The surface this binder covers, on a Nudix hydrolase domain-containing protein from Halalkalibacterium halodurans, is made mostly of strands and loops. It mixes aromatic and aliphatic side chains with arginines and runs of acidic residues.

The target sequence: MRTRIRAAGVAIHNDCILLHRCLDFWVLPGGEVERESSADALVRECSEELGLPARVGRLLWIVENFFDYEGELEQSIEFYYELSFPQHAEIYKQSEIQGYEHEGDEPLLFIWQPLEQLEEITILPECLPSRLKACQHGLPQQIEHIVNNQPE

The starting design, a 90-residue minibinder: MKKKLRRISKSEFLKIPGAGKVLKRAEKYVGNTDVEILYYRELSKYNVFIFKDLKTGKRFLIEDAKFYGLPKINDNLKDVEEYIKKYKEK

Computed backbone of the complex, before any changes:
Amino acid sequence: MRTRIRAAGVAIHNDCILLHRCLDFWVLPGGEVERESSADALVRECSEELGLPARVGRLLWIVENFFDYEGELEQSIEFYYELSFPQHAEIYKQSEIQGYEHEGDEPLLFIWQPLEQLEEITILPECLPSRLKACQHGLPQQIEHIVNNQPE
Amino acid sequence: MKKKLRRISKSEFLKIPGAGKVLKRAEKYVGNTDVEILYYRELSKYNVFIFKDLKTGKRFLIEDAKFYGLPKINDNLKDVEEYIKKYKEK
Repeated sequence: MRTRIRAAGVAIHNDCILLHRCLDFWVLPGGEVERESSADALVRECSEELGLPARVGRLLWIVENFFDYEGELEQSIEFYYELSFPQHAEIYKQSEIQGYEHEGDEPLLFIWQPLEQLEEITILPECLPSRLKACQHGLPQQIEHIVNNQPE
Repeated sequence: MKKKLRRISKSEFLKIPGAGKVLKRAEKYVGNTDVEILYYRELSKYNVFIFKDLKTGKRFLIEDAKFYGLPKINDNLKDVEEYIKKYKEK
């Protein structure tokens, strides 16, 4: 099956965005939606990977994402929510956060990346960096539907 | 239970989401279709596949994110052999 569903969160603190390193690129925290709502999936993923109860706020973006590698077309439908953690959570006091790899010995790496420095790293999907930078002026008031890399 | 590097058949490999992409990356790397899937390890955010180049006998590793990104090759023989020793089921 080529179409998958992902939920992810926009957590902003002190003009920094929370990102997770995946191999050689960065993504918003989150994961695959299973037999559950996308908001519930995001809460579950934060508990599994960060050990934190998460507050999921407004839906910001719905992304139809396409990825083609030499004729192998993949598609995801992605839900992006406002995300926050309890006010006193240690995550807000750390610049780098070591998360939990499920039953592996490699830690997951999370960072608070300044919104003014997003160009210093590769963030996927490609439609996100400009929108994240715009969050310096506040989160979007309306849900945006985005089609990223639509096949020709 | 800790996730280990396990042997995987070609038929099981082809059922993994993204396997087509990974196979094409492996074939492009060796320049032909003479590759054999040997091992698989699932992690939270990405999968690890170890192939054998059937013409040279050399093993190489592909990391493939479950979402986004191109499959990443590691063909440093020392790194690949150390990975196998560390994570292979015994």

All structures and binding effects here are computed, not measured.

After Y68A, in a binder loop, how does binding compare with the start? It is predicted to be better, so the replacement stays. Tyr68 hydrogen-bonds to the target's Arg6, Glu78 and Tyr80 and packs widely, whereas alanine touches only target Phe25 and Leu124. Losing contacts does not explain a gain; perhaps fitting the ring in costs more than its bonds repay.

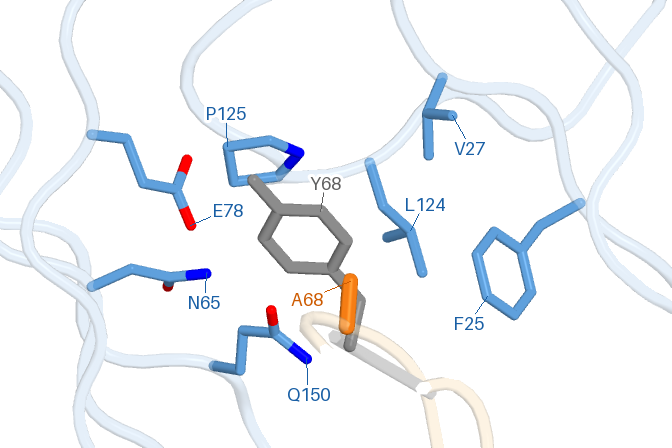
Y68A, with the old side chain gray, the new one orange, and target residues including Phe25, Glu78 and Leu124 blue. Dashes in these pictures mark polar contacts in a single prediction; only those that persist from model to model count as bonds in the text.

True or false: F67D with A68Y, in that same loop, strengthens binding? False; predicted binding weakens. Binder Asp67 trades phenylalanine's broad packing for a salt bridge to target Arg6, while the restored tyrosine lies against target Arg6, Val27, Leu124 and Pro125. The first variant makes tyrosine a suspect, but aspartate may contribute.

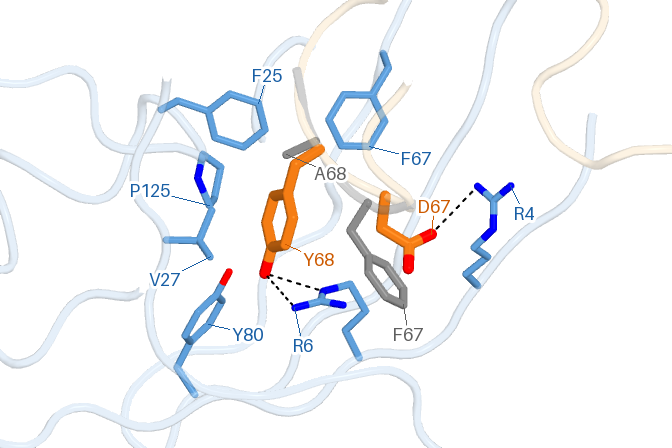
F67D and A68Y beside target Arg4, Arg6, Phe25 and Val27.

A65L in the binder's third strand, with A68R: keep or toss? Toss; modelled binding is far worse. Both alanines touch target Phe25, and plausibly leave little room for longer side chains. That is only an inference, since the variant cannot be placed reliably on the target.

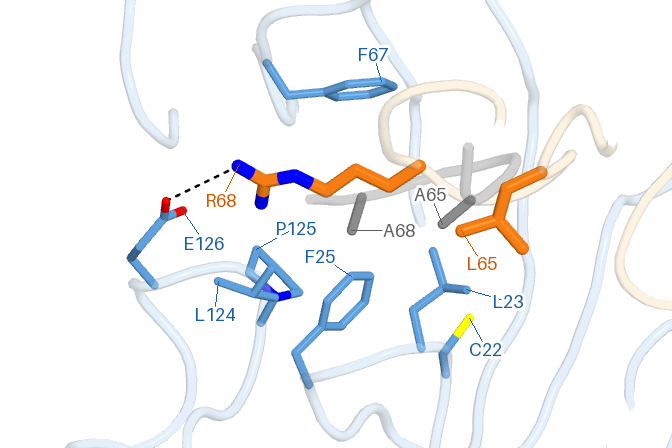
A65L and A68R near target Leu23, Phe25 and Leu124.

Is there any benefit from S44T, in another binder loop? None; it is a predicted liability. Ser44 hydrogen-bonds to target Glu101 through both side chain and backbone. Threonine instead directs a backbone bond to target Glu103, and binder Lys3 loses its backbone pairing, packing and salt bridge with that glutamate. An extra methyl group seems enough to rearrange this polar network.

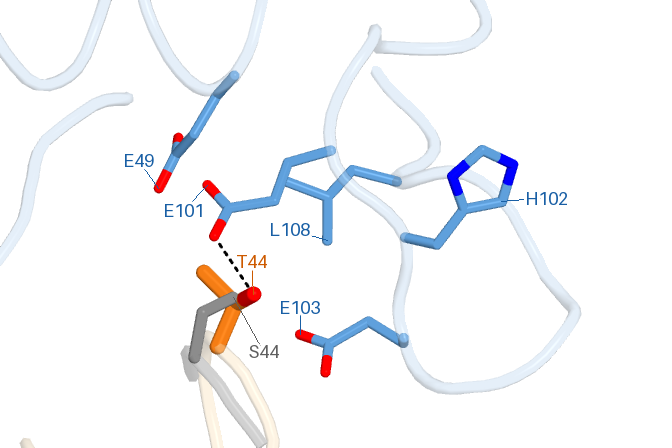
S44T with target Glu101, Glu103 and Leu108.

Following K21R in the second helix and E63D in the third strand, how does the binder compare with the best design so far? It is expected to bind far worse. Lys21 forms a salt bridge with target Glu74, and Glu63 rests on target Leu23. Both replacements preserve charge, so reach or shape may matter, but there is no trustworthy model of the new contacts.

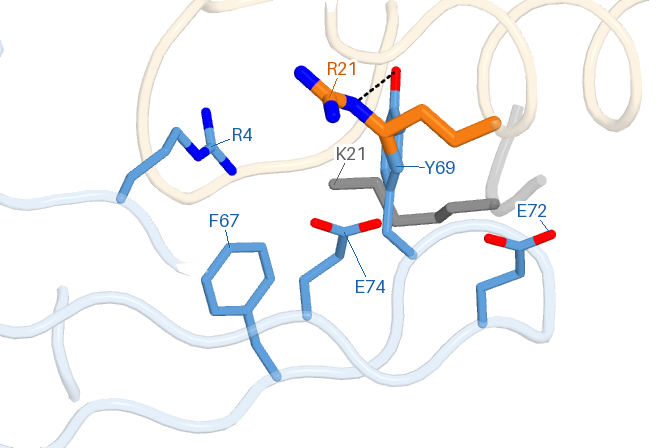
K21R near target Tyr69, Glu72 and Glu74.

True or false: R25S and Y87W, in the binder's second and third helices, tighten binding? False; computed binding gets weaker. Serine keeps arginine's contact with target Tyr69. Tryptophan lacks the hydroxyl that suits Tyr87 to hydrogen bonding with target Asp105, and finds no lasting partner. That loss is a plausible cause, though neither replacement is tested alone.

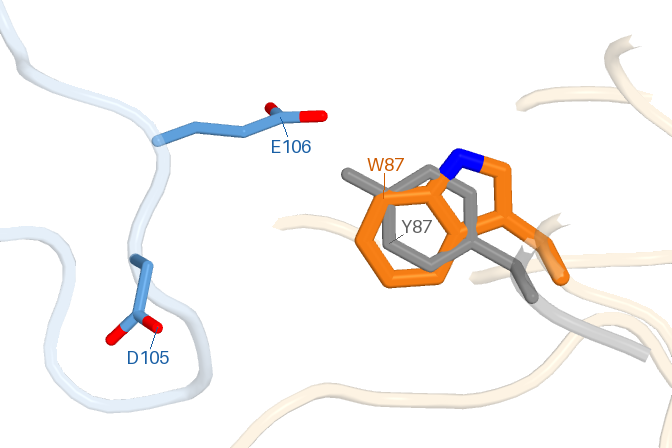
Y87W beside target Asp105 and Glu106.

R25A, with L70P in a binder loop: keep or toss? Keep; predicted binding improves, and both join Y68A. Ala25 still touches target Tyr69, so that contact needs no long, charged side chain. Where Leu70 meets Tyr69, proline lies against target Phe25 and Phe67. Its compact ring suits aromatic faces, although the credit belongs to the pair.

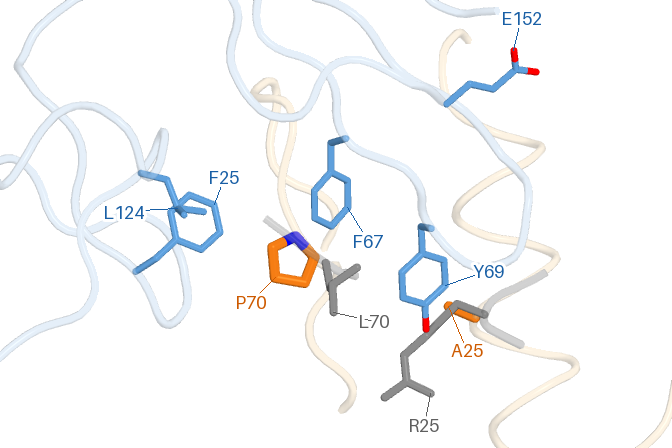
R25A and L70P with target Phe25, Phe67 and Tyr69.

Does the binder gain anything from the loop replacements A68S and P70V? No, they are a liability in the model. Serine reaches target Phe25, where alanine only grazes its surroundings, but valine gives up proline's packing against target Phe25 and Phe67. The lost aromatic contacts may outweigh what a small polar group adds.

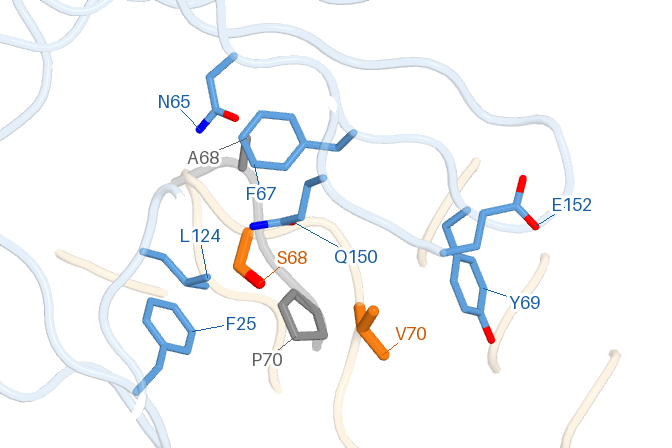
A68S and P70V among target Phe25, Asn65, Phe67 and Tyr69.

With K2H near the binder's N-terminus and R41T in its first strand, how does binding compare? It is predicted to be worse than in the best design so far. Histidine loses lysine's hydrogen bond to the backbone of target Gly104, and threonine loses arginine's salt bridge to target Glu106. Binder Lys3 also loses its backbone pairing with target Glu103. Either replacement could loosen the hold on this acidic loop.

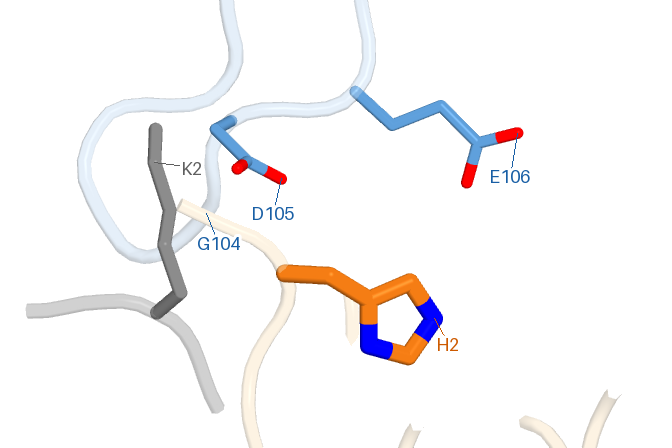
K2H near target Gly104, Asp105 and Glu106, with the old binder laid onto the new pose.

True or false: S44V, with K72E in the binder's fourth strand, strengthens binding? False; modelled binding is much weaker. Valine has no hydroxyl for target Glu101 and, like threonine, bonds through its backbone to target Glu103 while binder Lys3 loses its pairing there. Meanwhile, K72E turns a salt bridge with target Asp24 into a meeting of negative charges. Both probably hurt.

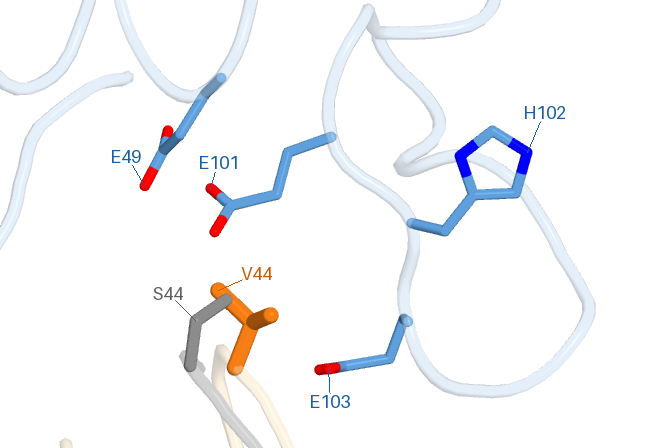
S44V with target Glu101, His102 and Glu103.

F67E in the binder: keep or toss? Either, since predicted binding is about the same, and phenylalanine stays in the best design so far. Glutamate gives up target Leu124 but gains a salt bridge to target Arg6, while binder Lys66 adds a backbone hydrogen bond to target Arg4. Polar gains appear to balance the lost ring.

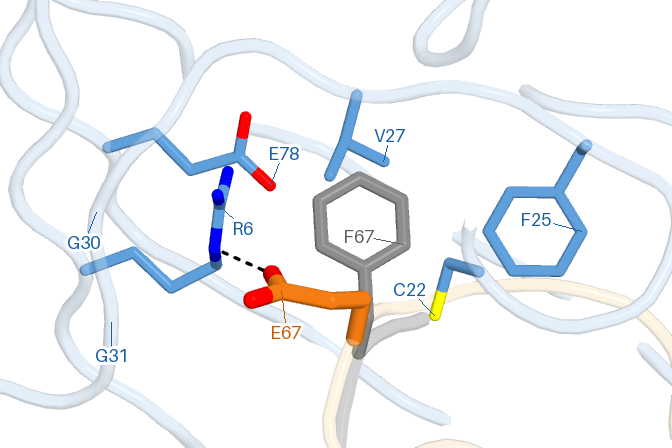
F67E among target Arg6, Cys22, Phe25 and Val27.

Any benefit from R41L in the binder's first strand? None; computed binding suffers. Leucine cannot reproduce arginine's salt bridge with target Glu106 and makes no persistent contact. Binder Lys86 switches from target Asp105 to Glu106, which apparently does not make up for the missing charge.

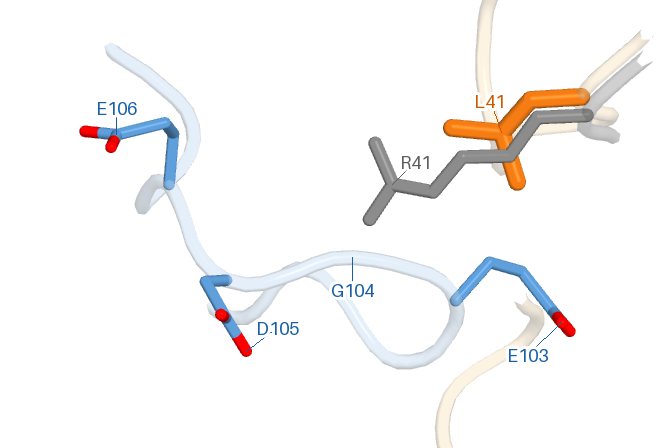
R41L beside target Glu103, Asp105 and Glu106.

After Y46F, in the second strand, how does the binder compare with the best design so far? It is expected to bind comparably, and the replacement is not adopted. Tyrosine leans on target Leu23, whereas phenylalanine merely brushes target Glu101. Neither the hydroxyl nor that packing seems essential.

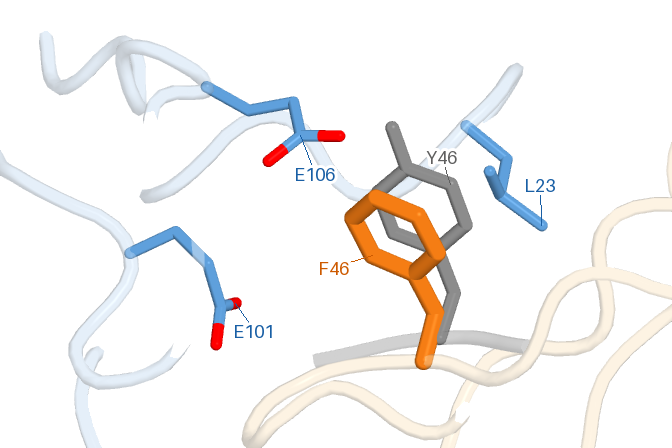
Y46F with target Leu23, Glu101 and Glu106.

True or false: Y46K together with F67E strengthens binding? True; predicted binding improves, and both are carried forward. Binder Glu67 again pairs with target Arg6, and Ala65 regains contact with target Phe25. Because F67E alone is neutral, Lys46 appears to make the difference, by itself or in combination. Its charge may suit the acidic surroundings, but the contacts do not settle this: it only skims target Leu23 and Glu106, and binder Arg41 loses its salt bridge to the latter.

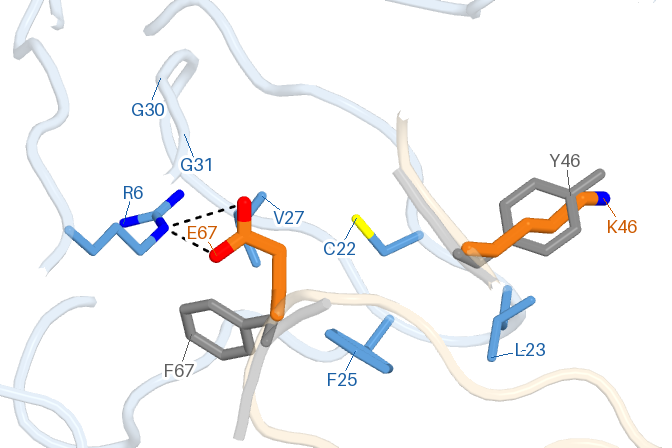
Y46K and F67E with target Arg6, Cys22, Leu23 and Val27.

M1S at the binder's N-terminus, with E67Q: keep or toss? Either; modelled binding hardly moves, and neither is retained. Met1 is scarcely in contact, and serine has no regular partner. Glutamine loses the salt bridge but still lies against target Arg6, Cys22 and Val27, suggesting that charge is dispensable here.

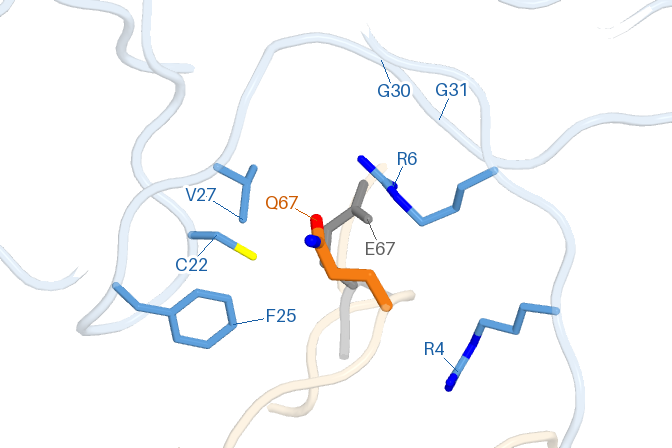
E67Q among target Arg6, Cys22 and Val27.

Is anything gained from K21Q with E63V? No, the pair is a large predicted liability. Binder Gln21 exchanges the salt bridge with target Glu74 for hydrogen bonds to the backbone of target Phe67 and Glu72, while Val63 still touches target Leu23. The lost bridge may matter, but these two positions have only changed together, so the blame cannot be divided.

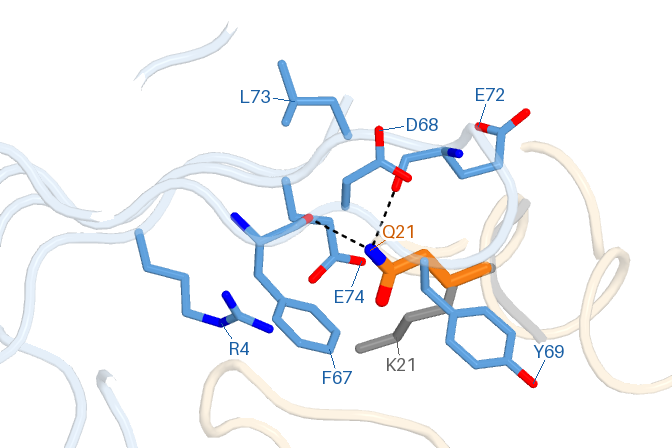
K21Q near target Phe67, Tyr69, Glu72 and Glu74.

Following A68Y alone, how does the binder compare with the best design so far? It is predicted to bind far worse. Alanine touches only target Phe67; tyrosine adds target Arg6, Val27, Glu78, Leu124 and Pro125, without the hydrogen bonds it makes in the starting design. It may crowd the site or cover charged groups without satisfying them.

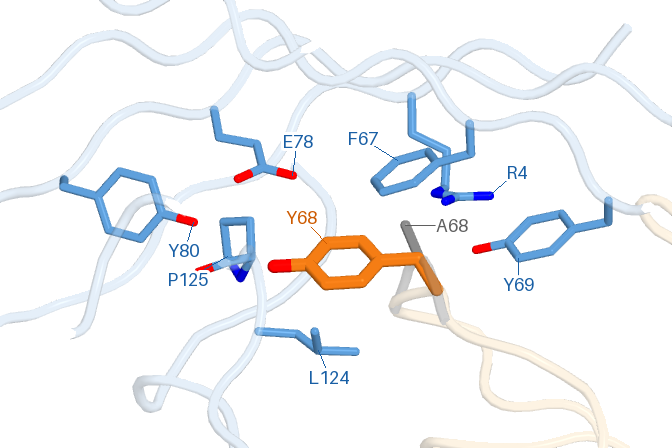
A68Y with target Phe67, Glu78, Leu124 and Pro125.

The best design overall carries R25A, Y46K, F67E, Y68A and L70P. It is predicted to bind far better than the start, with a confidently modelled interface.

Its sequence: MKKKLRRISKSEFLKIPGAGKVLKAAEKYVGNTDVEILYYRELSKKNVFIFKDLKTGKRFLIEDAKEAGPPKINDNLKDVEEYIKKYKEK

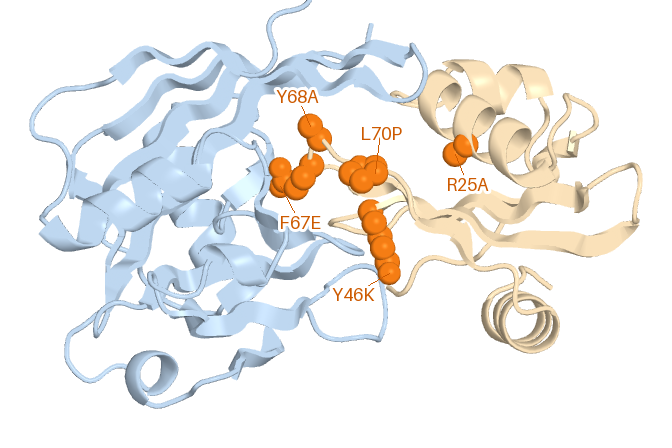
The final complex, with the target pale blue, the binder pale orange, and side chains that differ from the start as orange spheres.

What, then, does this target want? Around its Phe25 and Phe67, the predictions favor compact binder residues: Ala68 most clearly, and Ala65 and Pro70 on the evidence of paired replacements. Alanine also suffices at binder position 25, against target Tyr69. Position 67, facing target Arg6, accepts phenylalanine, glutamate or glutamine.

Along the target's acidic loop from Glu101 to Glu106, the predictions favor an unbranched, hydrogen-bonding serine at binder position 44, intact backbone pairing by Lys3, arginine at 41 and, alongside Glu67, lysine at 46. With less certainty about each individually, they favor keeping the binder's Lys2 and Tyr87 by that loop, Lys21 opposite target Glu74, Glu63 against target Leu23, and Lys72 opposite target Asp24.

They argue against bulk at binder position 68, branching at 44, an uncharged residue at 41 and, probably, negative charge at 72. On this surface, a side chain that touches more of the target is not necessarily predicted to bind better.